Q: What stands out at this site on the flagellar assembly factor FliW?

A: A tyrosine on one of its strands, which the starting nanobody touches with both CDR1 and CDR3. Every structure and binding outcome here is computed rather than measured.

Q: The target sequence is: MLSQFNGIQVSFQGSILGFDELDTFVMEAVEETPFAYLNSIENPELSFLVTPPFQWYKNYELQLSDLLKKRLNTERPEEILVLSIVTIRDPQQASTINLMAPLIINVSRRVGLQHVFHEQTAYKTNSPLFADDQGEGGEK

The starting binder is: EVQLVESGGGLVQAGESLRLSCAASGSSFNISEMGWYRQPPGKQREGVAAISVGGLINYAESVKGRFAISKANAKNTVYLQMNSLRPEDTAVYYCKVYGNNRWYWGQGTQVTVSS

Backbone model:
């Protein structure tokens, strides 16, 4: 549940790909679901629907490099919230989650960034969200 | 480009009912959340009813038991059934939807409840 983070402001410092003019987002949790909206302060119409990827892909792996830890100003893993951007479609089974470019947030420091996996990764930008197939993410 | 069209507003007497519709148009547009807001004369816009991305339905306390929100996904349409209308329900009613990384607002439909 993302309800504990409802209303927090997070500075992304222009790190969201394609939206480098946007800095600050406010989280709006969707009650009784694993979803939230990240609503832009600079452009109030713009919002990303997000969810923790580990909720849907149990084998999803994200290791924070020393560079990422410095950029997130974090020394403790419990400060880190990982969110993936979701696209809801009709039928619902066509909905997707972006596993290739997660948002990584230090909830204590209120800073975040979008991390993009290297081109060698098996993670995709359009993995199924509501699916029986959870094999994406390198498990053999 | 998404266009939202509200309809069903009008002038009614207290105790009567109205049904508002909000239809979204646009190819490849899928709505994950839908809601109704209203702006009474001289007051700030306030939430009335919403269907969230998980299918949960929420109502403002002032309309609970009198209003019912519903949707027709195949038509990308959300409805607001308003029963037992009161003069304080007089407002411009707006639909609000989320899709394609954006919030969209309708232009509004006037509801006027005479005493």
């Amino acid at each position: 549940m993302l309800s504990q983070f409802n209303g927090i402001q997070v500075s992304f410092q222009g790190s969201i790909l394609g939206f480098d003019e946007l800095d600050t987002f406010v989280m709006e949790a969707v009650e009784e679901t694993p979803f939230a909206y990240l609503n832009s302060i600079e452009n109030p119409e713009l919002s990303f629907l997000v969810t923790p990827p580990f909720q849907w892909y149990k084998n999803y792996e994200l290791q924070l490099s020393d560079l990422l830890k410095k950029r997130l100003n974090t020394e403790r893993p419990e400060e880190i919230l990982v969110l993936s951007i979701v696209t809801i479609r009709d039928p619902q089974q066509a909905s997707t989650i972006n596993l290739m470019a997660p948002l990584i947030i230090n909830v204590s420091r209120r800073v975040g960034l979008q991390h993009v996996f290297h081109e060698q990764t098996a993670y995709k930008t359009n993995s199924p969200l509501f699916a029986d197939d959870q094999g994406e993410g390198g498990e053999k | 480009e998404v266009q939202l069209v509200e309809s069903g507003g009008g002038l009614v007497q207290a105790g009567e009912s109205l049904r508002l519709s909000c239809a979204a148009s646009g190819s490849s547009f899928n709505i994950s959340e839908m809601g109704w807001y209203r702006q009474p004369p001289g007051k700030q816009r306030e939430g009335v009813a919403a269907i969230s991305v998980g299918g949960l339905i929420n109502y403002a306390e002032s309309v609970k038991g009198r209003f019912a929100i519903s949707k027709a996904n195949a038509k990308n349409t959300v409805y607001l059934q308003m029963n037992s209308l009161r003069p304080e329900d007089t407002a411009v009613y707006y639909c609000k939807v989320y899709g394609n990384n954006r919030w969209y607002w309708g232009q509004g439909t006037q509801v006027t409840v005479s005493s």

Take the binder mutations valine 53 to phenylalanine and tyrosine 98 to histidine: good idea or bad idea for binding?

A: Good idea; predicted affinity rises, and both carry forward. In CDR2, Phe53 keeps the target's Phe35 and Ile88, leaves Leu49, and reaches Gln92, Leu129 and Phe130. In CDR3, His98 also leaves Leu49 but still rests against the target's Tyr37 and hydrogen-bonds to its Ser47 backbone. Binder Ser32 gains a hydrogen bond to Tyr37. This step alone cannot divide the credit.

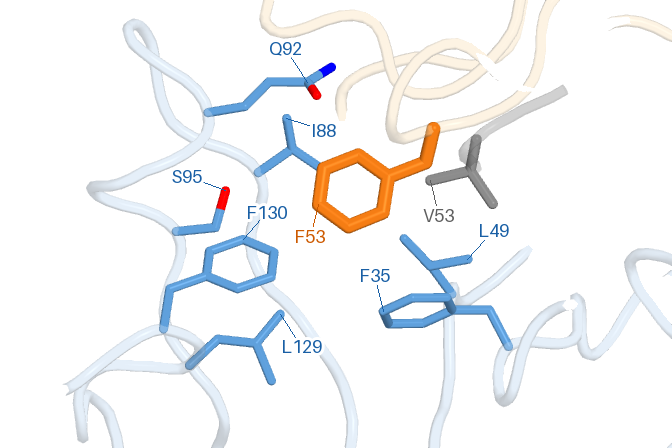
Valine 53 (gray) to phenylalanine (orange), with target residues including Phe35, Ile88 and Phe130 in blue. In every panel, a dashed line is a polar contact in that particular model; some don't hold up in repeat predictions, and the text doesn't count them.

Q: Should histidine 98 to tyrosine with arginine 102 to tyrosine be considered a gain-of-binding variant?

A: No, predicted binding falls far below the best design so far. No reliable pose emerges, so the new contacts are unknown. Losing the salt bridge from CDR3's Arg102 to target Glu45 may contribute.

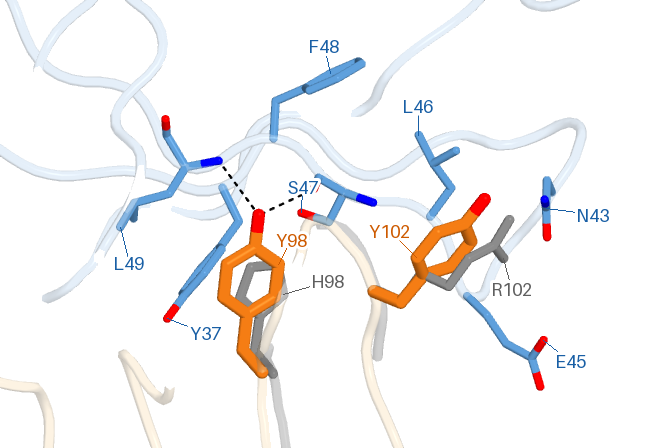
Histidine 98 and arginine 102 to tyrosine, near target Tyr37, Glu45 and Ser47.

Q: Does leucine 56 to threonine weaken the interaction?

A: No, the modelled interaction tightens, and Thr56 stays. This CDR2 position shifts from target Glu32 to target Thr33, and a smaller, polar side chain may suit that polar loop.

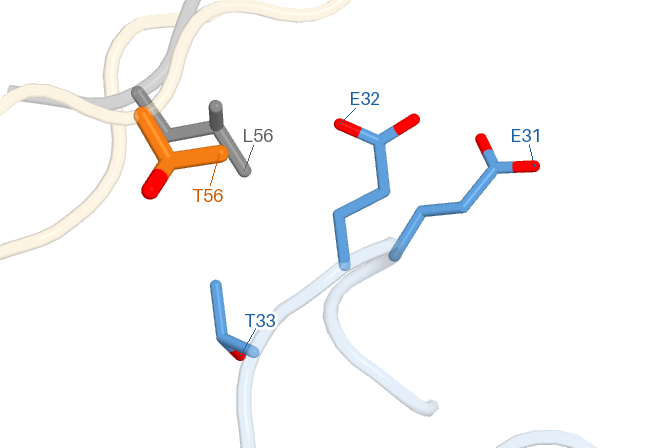
Leucine 56 to threonine, near target Glu31, Glu32 and Thr33.

Q: What would you anticipate from serine 32 to asparagine with glycine 54 to glutamate?

A: A steep predicted decline. In CDR1, Asn32 touches the target's Leu49 and Ile88 but loses serine's hydrogen bond to Tyr37. In CDR2, Glu54 only grazes the target, as glycine does, adding a charge with no evident partner. Either could be responsible.

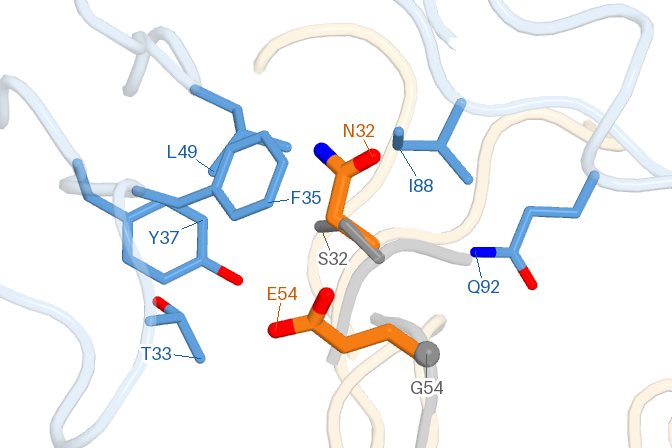
Serine 32 to asparagine and glycine 54 to glutamate, near target Tyr37, Ile88 and Gln92.

Q: Is tryptophan 103 to lysine a good idea or a bad one?

A: A bad one; predicted binding drops sharply. Lysine keeps this CDR3 position's backbone bond with target Glu45, but loses the ring's contact with target Tyr37 and the hydrogen bonds to Asn39 and Ser47. A flexible chain apparently cannot replace the broad indole.

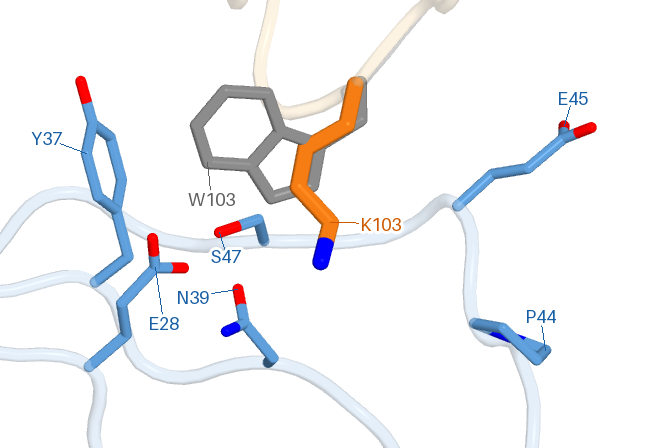
Tryptophan 103 to lysine, near target Tyr37, Asn39 and Ser47.

Q: Does histidine 98 to tyrosine with asparagine 101 to arginine count as a gain?

A: No, it is predicted to lose heavily. Asn101 in CDR3 pairs backbones with target Ser47 and leans on Phe48, but the variant cannot be placed reliably, so contacts don't explain the loss.

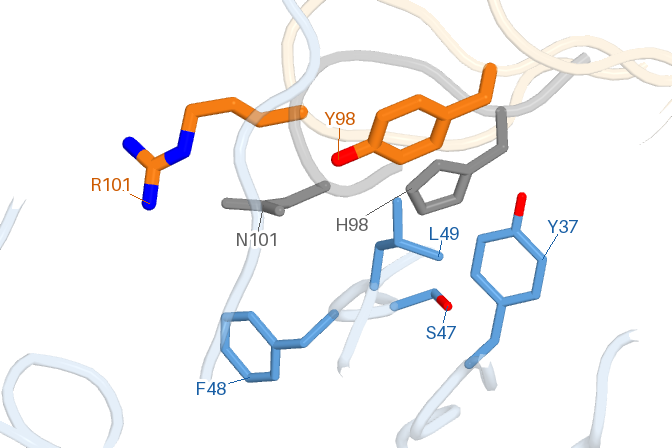
Histidine 98 to tyrosine and asparagine 101 to arginine, overlaid on the earlier pose near target Ser47 and Phe48.

Q: Do phenylalanine 53 to leucine and asparagine 58 to serine weaken the interaction?

A: Yes, the modelled interaction weakens. Leu53 keeps target Phe35 and Ile88 but misses Gln92, Leu129 and Phe130. In CDR2, Ser58 loses asparagine's faint touch on target Glu31 and Glu32. Their effects aren't separated.

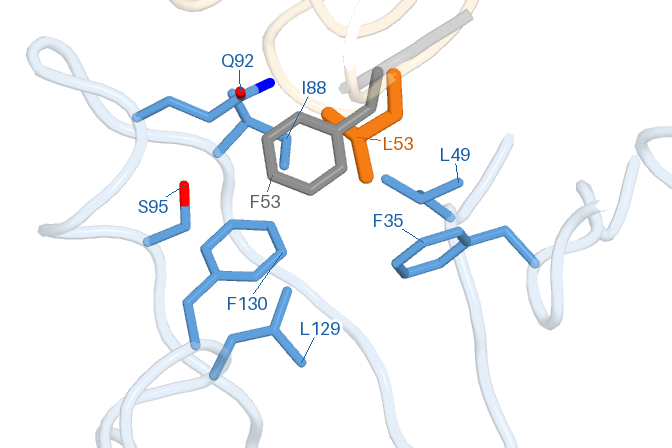
Phenylalanine 53 to leucine, near target Phe35, Ile88 and Phe130.

Q: What would you expect from glutamate 33 to aspartate?

A: A decline in predicted binding. This CDR1 residue still touches target Tyr37 but no longer hydrogen-bonds to it, probably because aspartate is too short.

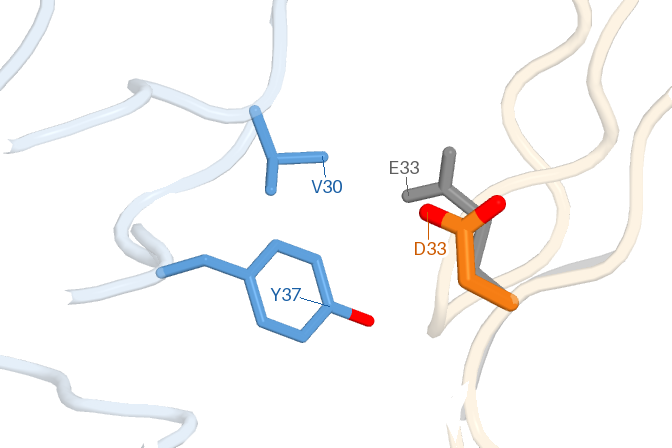
Glutamate 33 to aspartate, near target Val30 and Tyr37.

Q: Phenylalanine 53 to valine: good idea or bad?

A: Neither, really. Predicted binding holds steady, and Phe53 stays. Valine trades the target's Gln92, Leu129 and Phe130 for its Val30 and Leu49, which may compensate, although binder Asn30 and Ser32 lose hydrogen bonds. This hints that His98 drives the first step's gain.

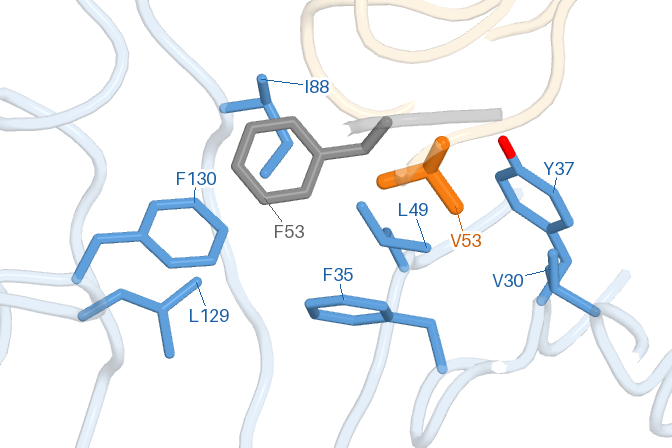
Phenylalanine 53 to valine, near target Val30, Phe35 and Leu49.

Q: Is serine 32 to arginine with phenylalanine 53 to leucine a gain-of-binding variant?

A: No, the predicted loss is large. Arg32 touches target Ile88 without serine's bond to Tyr37, Leu53 again reaches only target Phe35 and Ile88, and binder Asn30 lets go of Ile88. Neither mutation can be singled out.

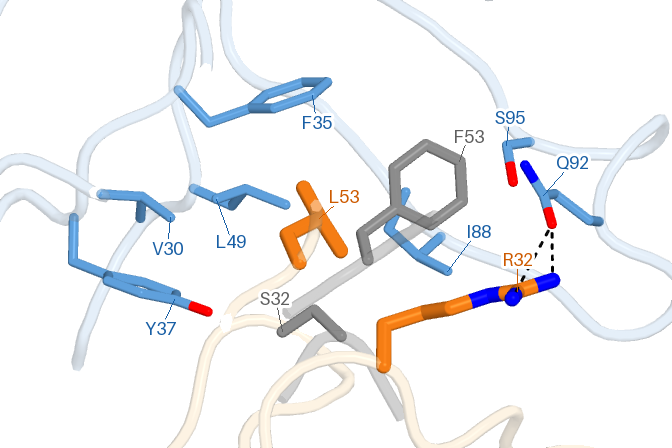
Serine 32 to arginine and phenylalanine 53 to leucine, near target Phe35, Tyr37 and Ile88.

Q: Do glutamate 33 to lysine and asparagine 101 to isoleucine weaken the interaction?

A: Yes, severely in the prediction, which gives no trustworthy pose. The pair replaces an acid bonded to target Tyr37 with a positive charge and alters the residue against target Phe48, but the cause remains uncertain.

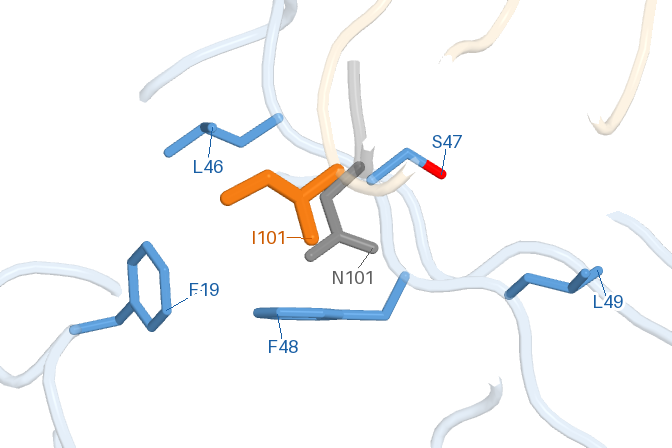
Asparagine 101 to isoleucine, near target Ser47 and Phe48.

Q: What would you anticipate from glutamate 33 to proline?

A: A predicted decline. Proline touches target Tyr37 but cannot replace glutamate's hydrogen bond. Binder Asn30 and Ser32 lose theirs too, perhaps because proline reshapes CDR1.

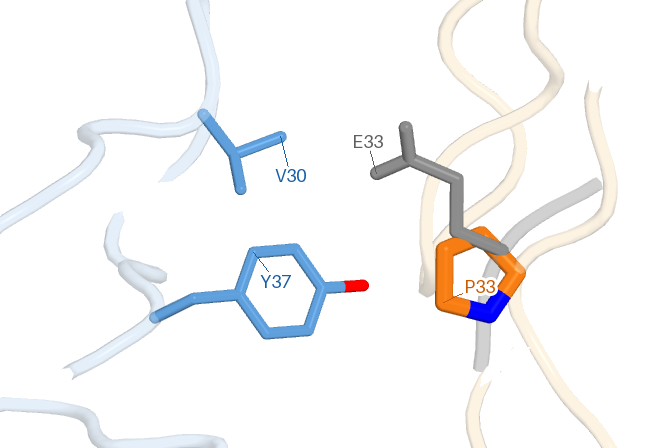
Glutamate 33 to proline, near target Val30 and Tyr37.

Q: Is phenylalanine 53 to histidine a good idea or a bad one?

A: A bad one; computed binding drops. Histidine keeps only target Phe35 and Ile88, without valine's replacement contacts, and binder Asn30 and Ser32 lose hydrogen bonds. A polar ring may suit this greasy patch poorly.

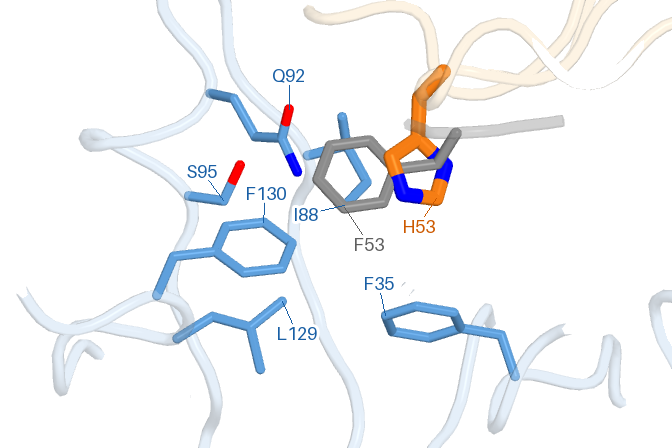
Phenylalanine 53 to histidine, near target Phe35, Ile88 and Phe130.

Q: Should serine 52 to phenylalanine be considered a gain-of-binding variant?

A: Yes, the predicted gain is large, and it becomes the best design so far. Serine in CDR2 merely brushes target Val30, whereas phenylalanine lies against the target's Val30, Thr33, Phe35, Tyr37 and Leu49. The ring probably buries a mostly hydrophobic surface that serine leaves uncovered.

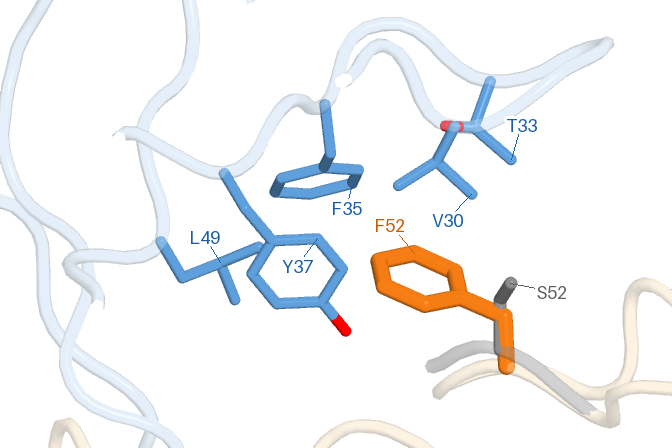
Serine 52 to phenylalanine, near target Val30, Phe35, Tyr37 and Leu49.

Q: Do asparagine 58 to valine and arginine 102 to serine weaken the interaction?

A: Yes, it is predicted to weaken. Position 58 only skims target Glu31 either way, while Ser102 loses the salt bridge to target Glu45. That loss is the likelier cause, though it isn't isolated.

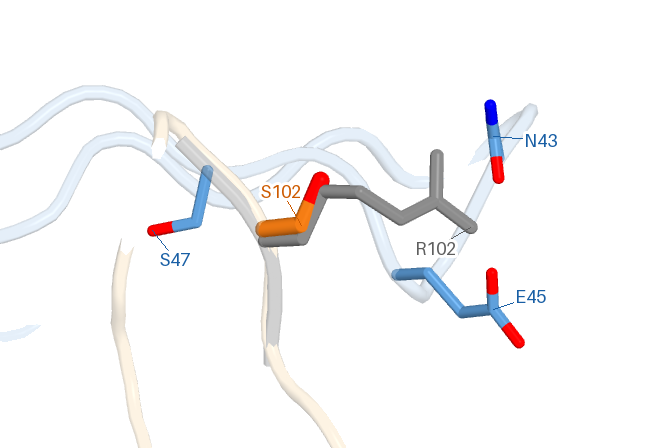
Arginine 102 to serine, near target Asn43, Glu45 and Ser47.

Q: Which design comes out best overall?

A: The one with Phe52, Phe53, Thr56 and His98, which has a confidently modelled interface and far better predicted binding than the start. Its sequence is: EVQLVESGGGLVQAGESLRLSCAASGSSFNISEMGWYRQPPGKQREGVAAIFFGGTINYAESVKGRFAISKANAKNTVYLQMNSLRPEDTAVYYCKVHGNNRWYWGQGTQVTVSS

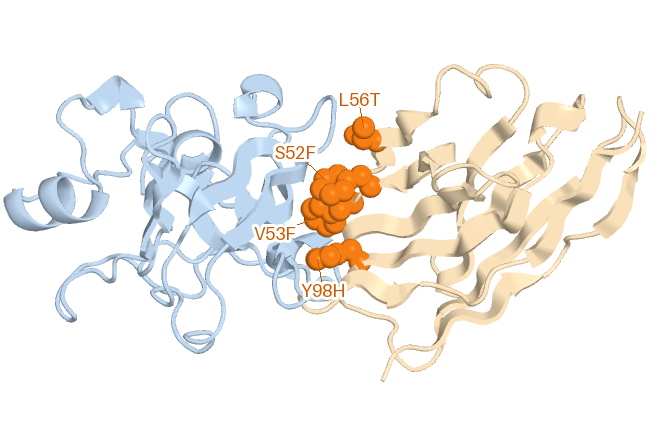
The final complex, with the target pale blue, the binder pale orange and the changed side chains as orange spheres.

Q: What does this target want from a binder?

A: The predictions favor surrounding target Tyr37 and covering the hydrophobic patch beside it. On the binder, that means an aromatic ring at 52, tryptophan at 103 and glutamate's hydrogen-bonding reach at 33. Position 53 takes phenylalanine or valine, and 56 prefers threonine to leucine. Serine's hydroxyl at 32, histidine at 98, asparagine at 101 and a positive charge at 102 look worth keeping, though that evidence comes from paired mutations. Avoid aspartate or proline at 33, histidine at 53 and lysine at 103.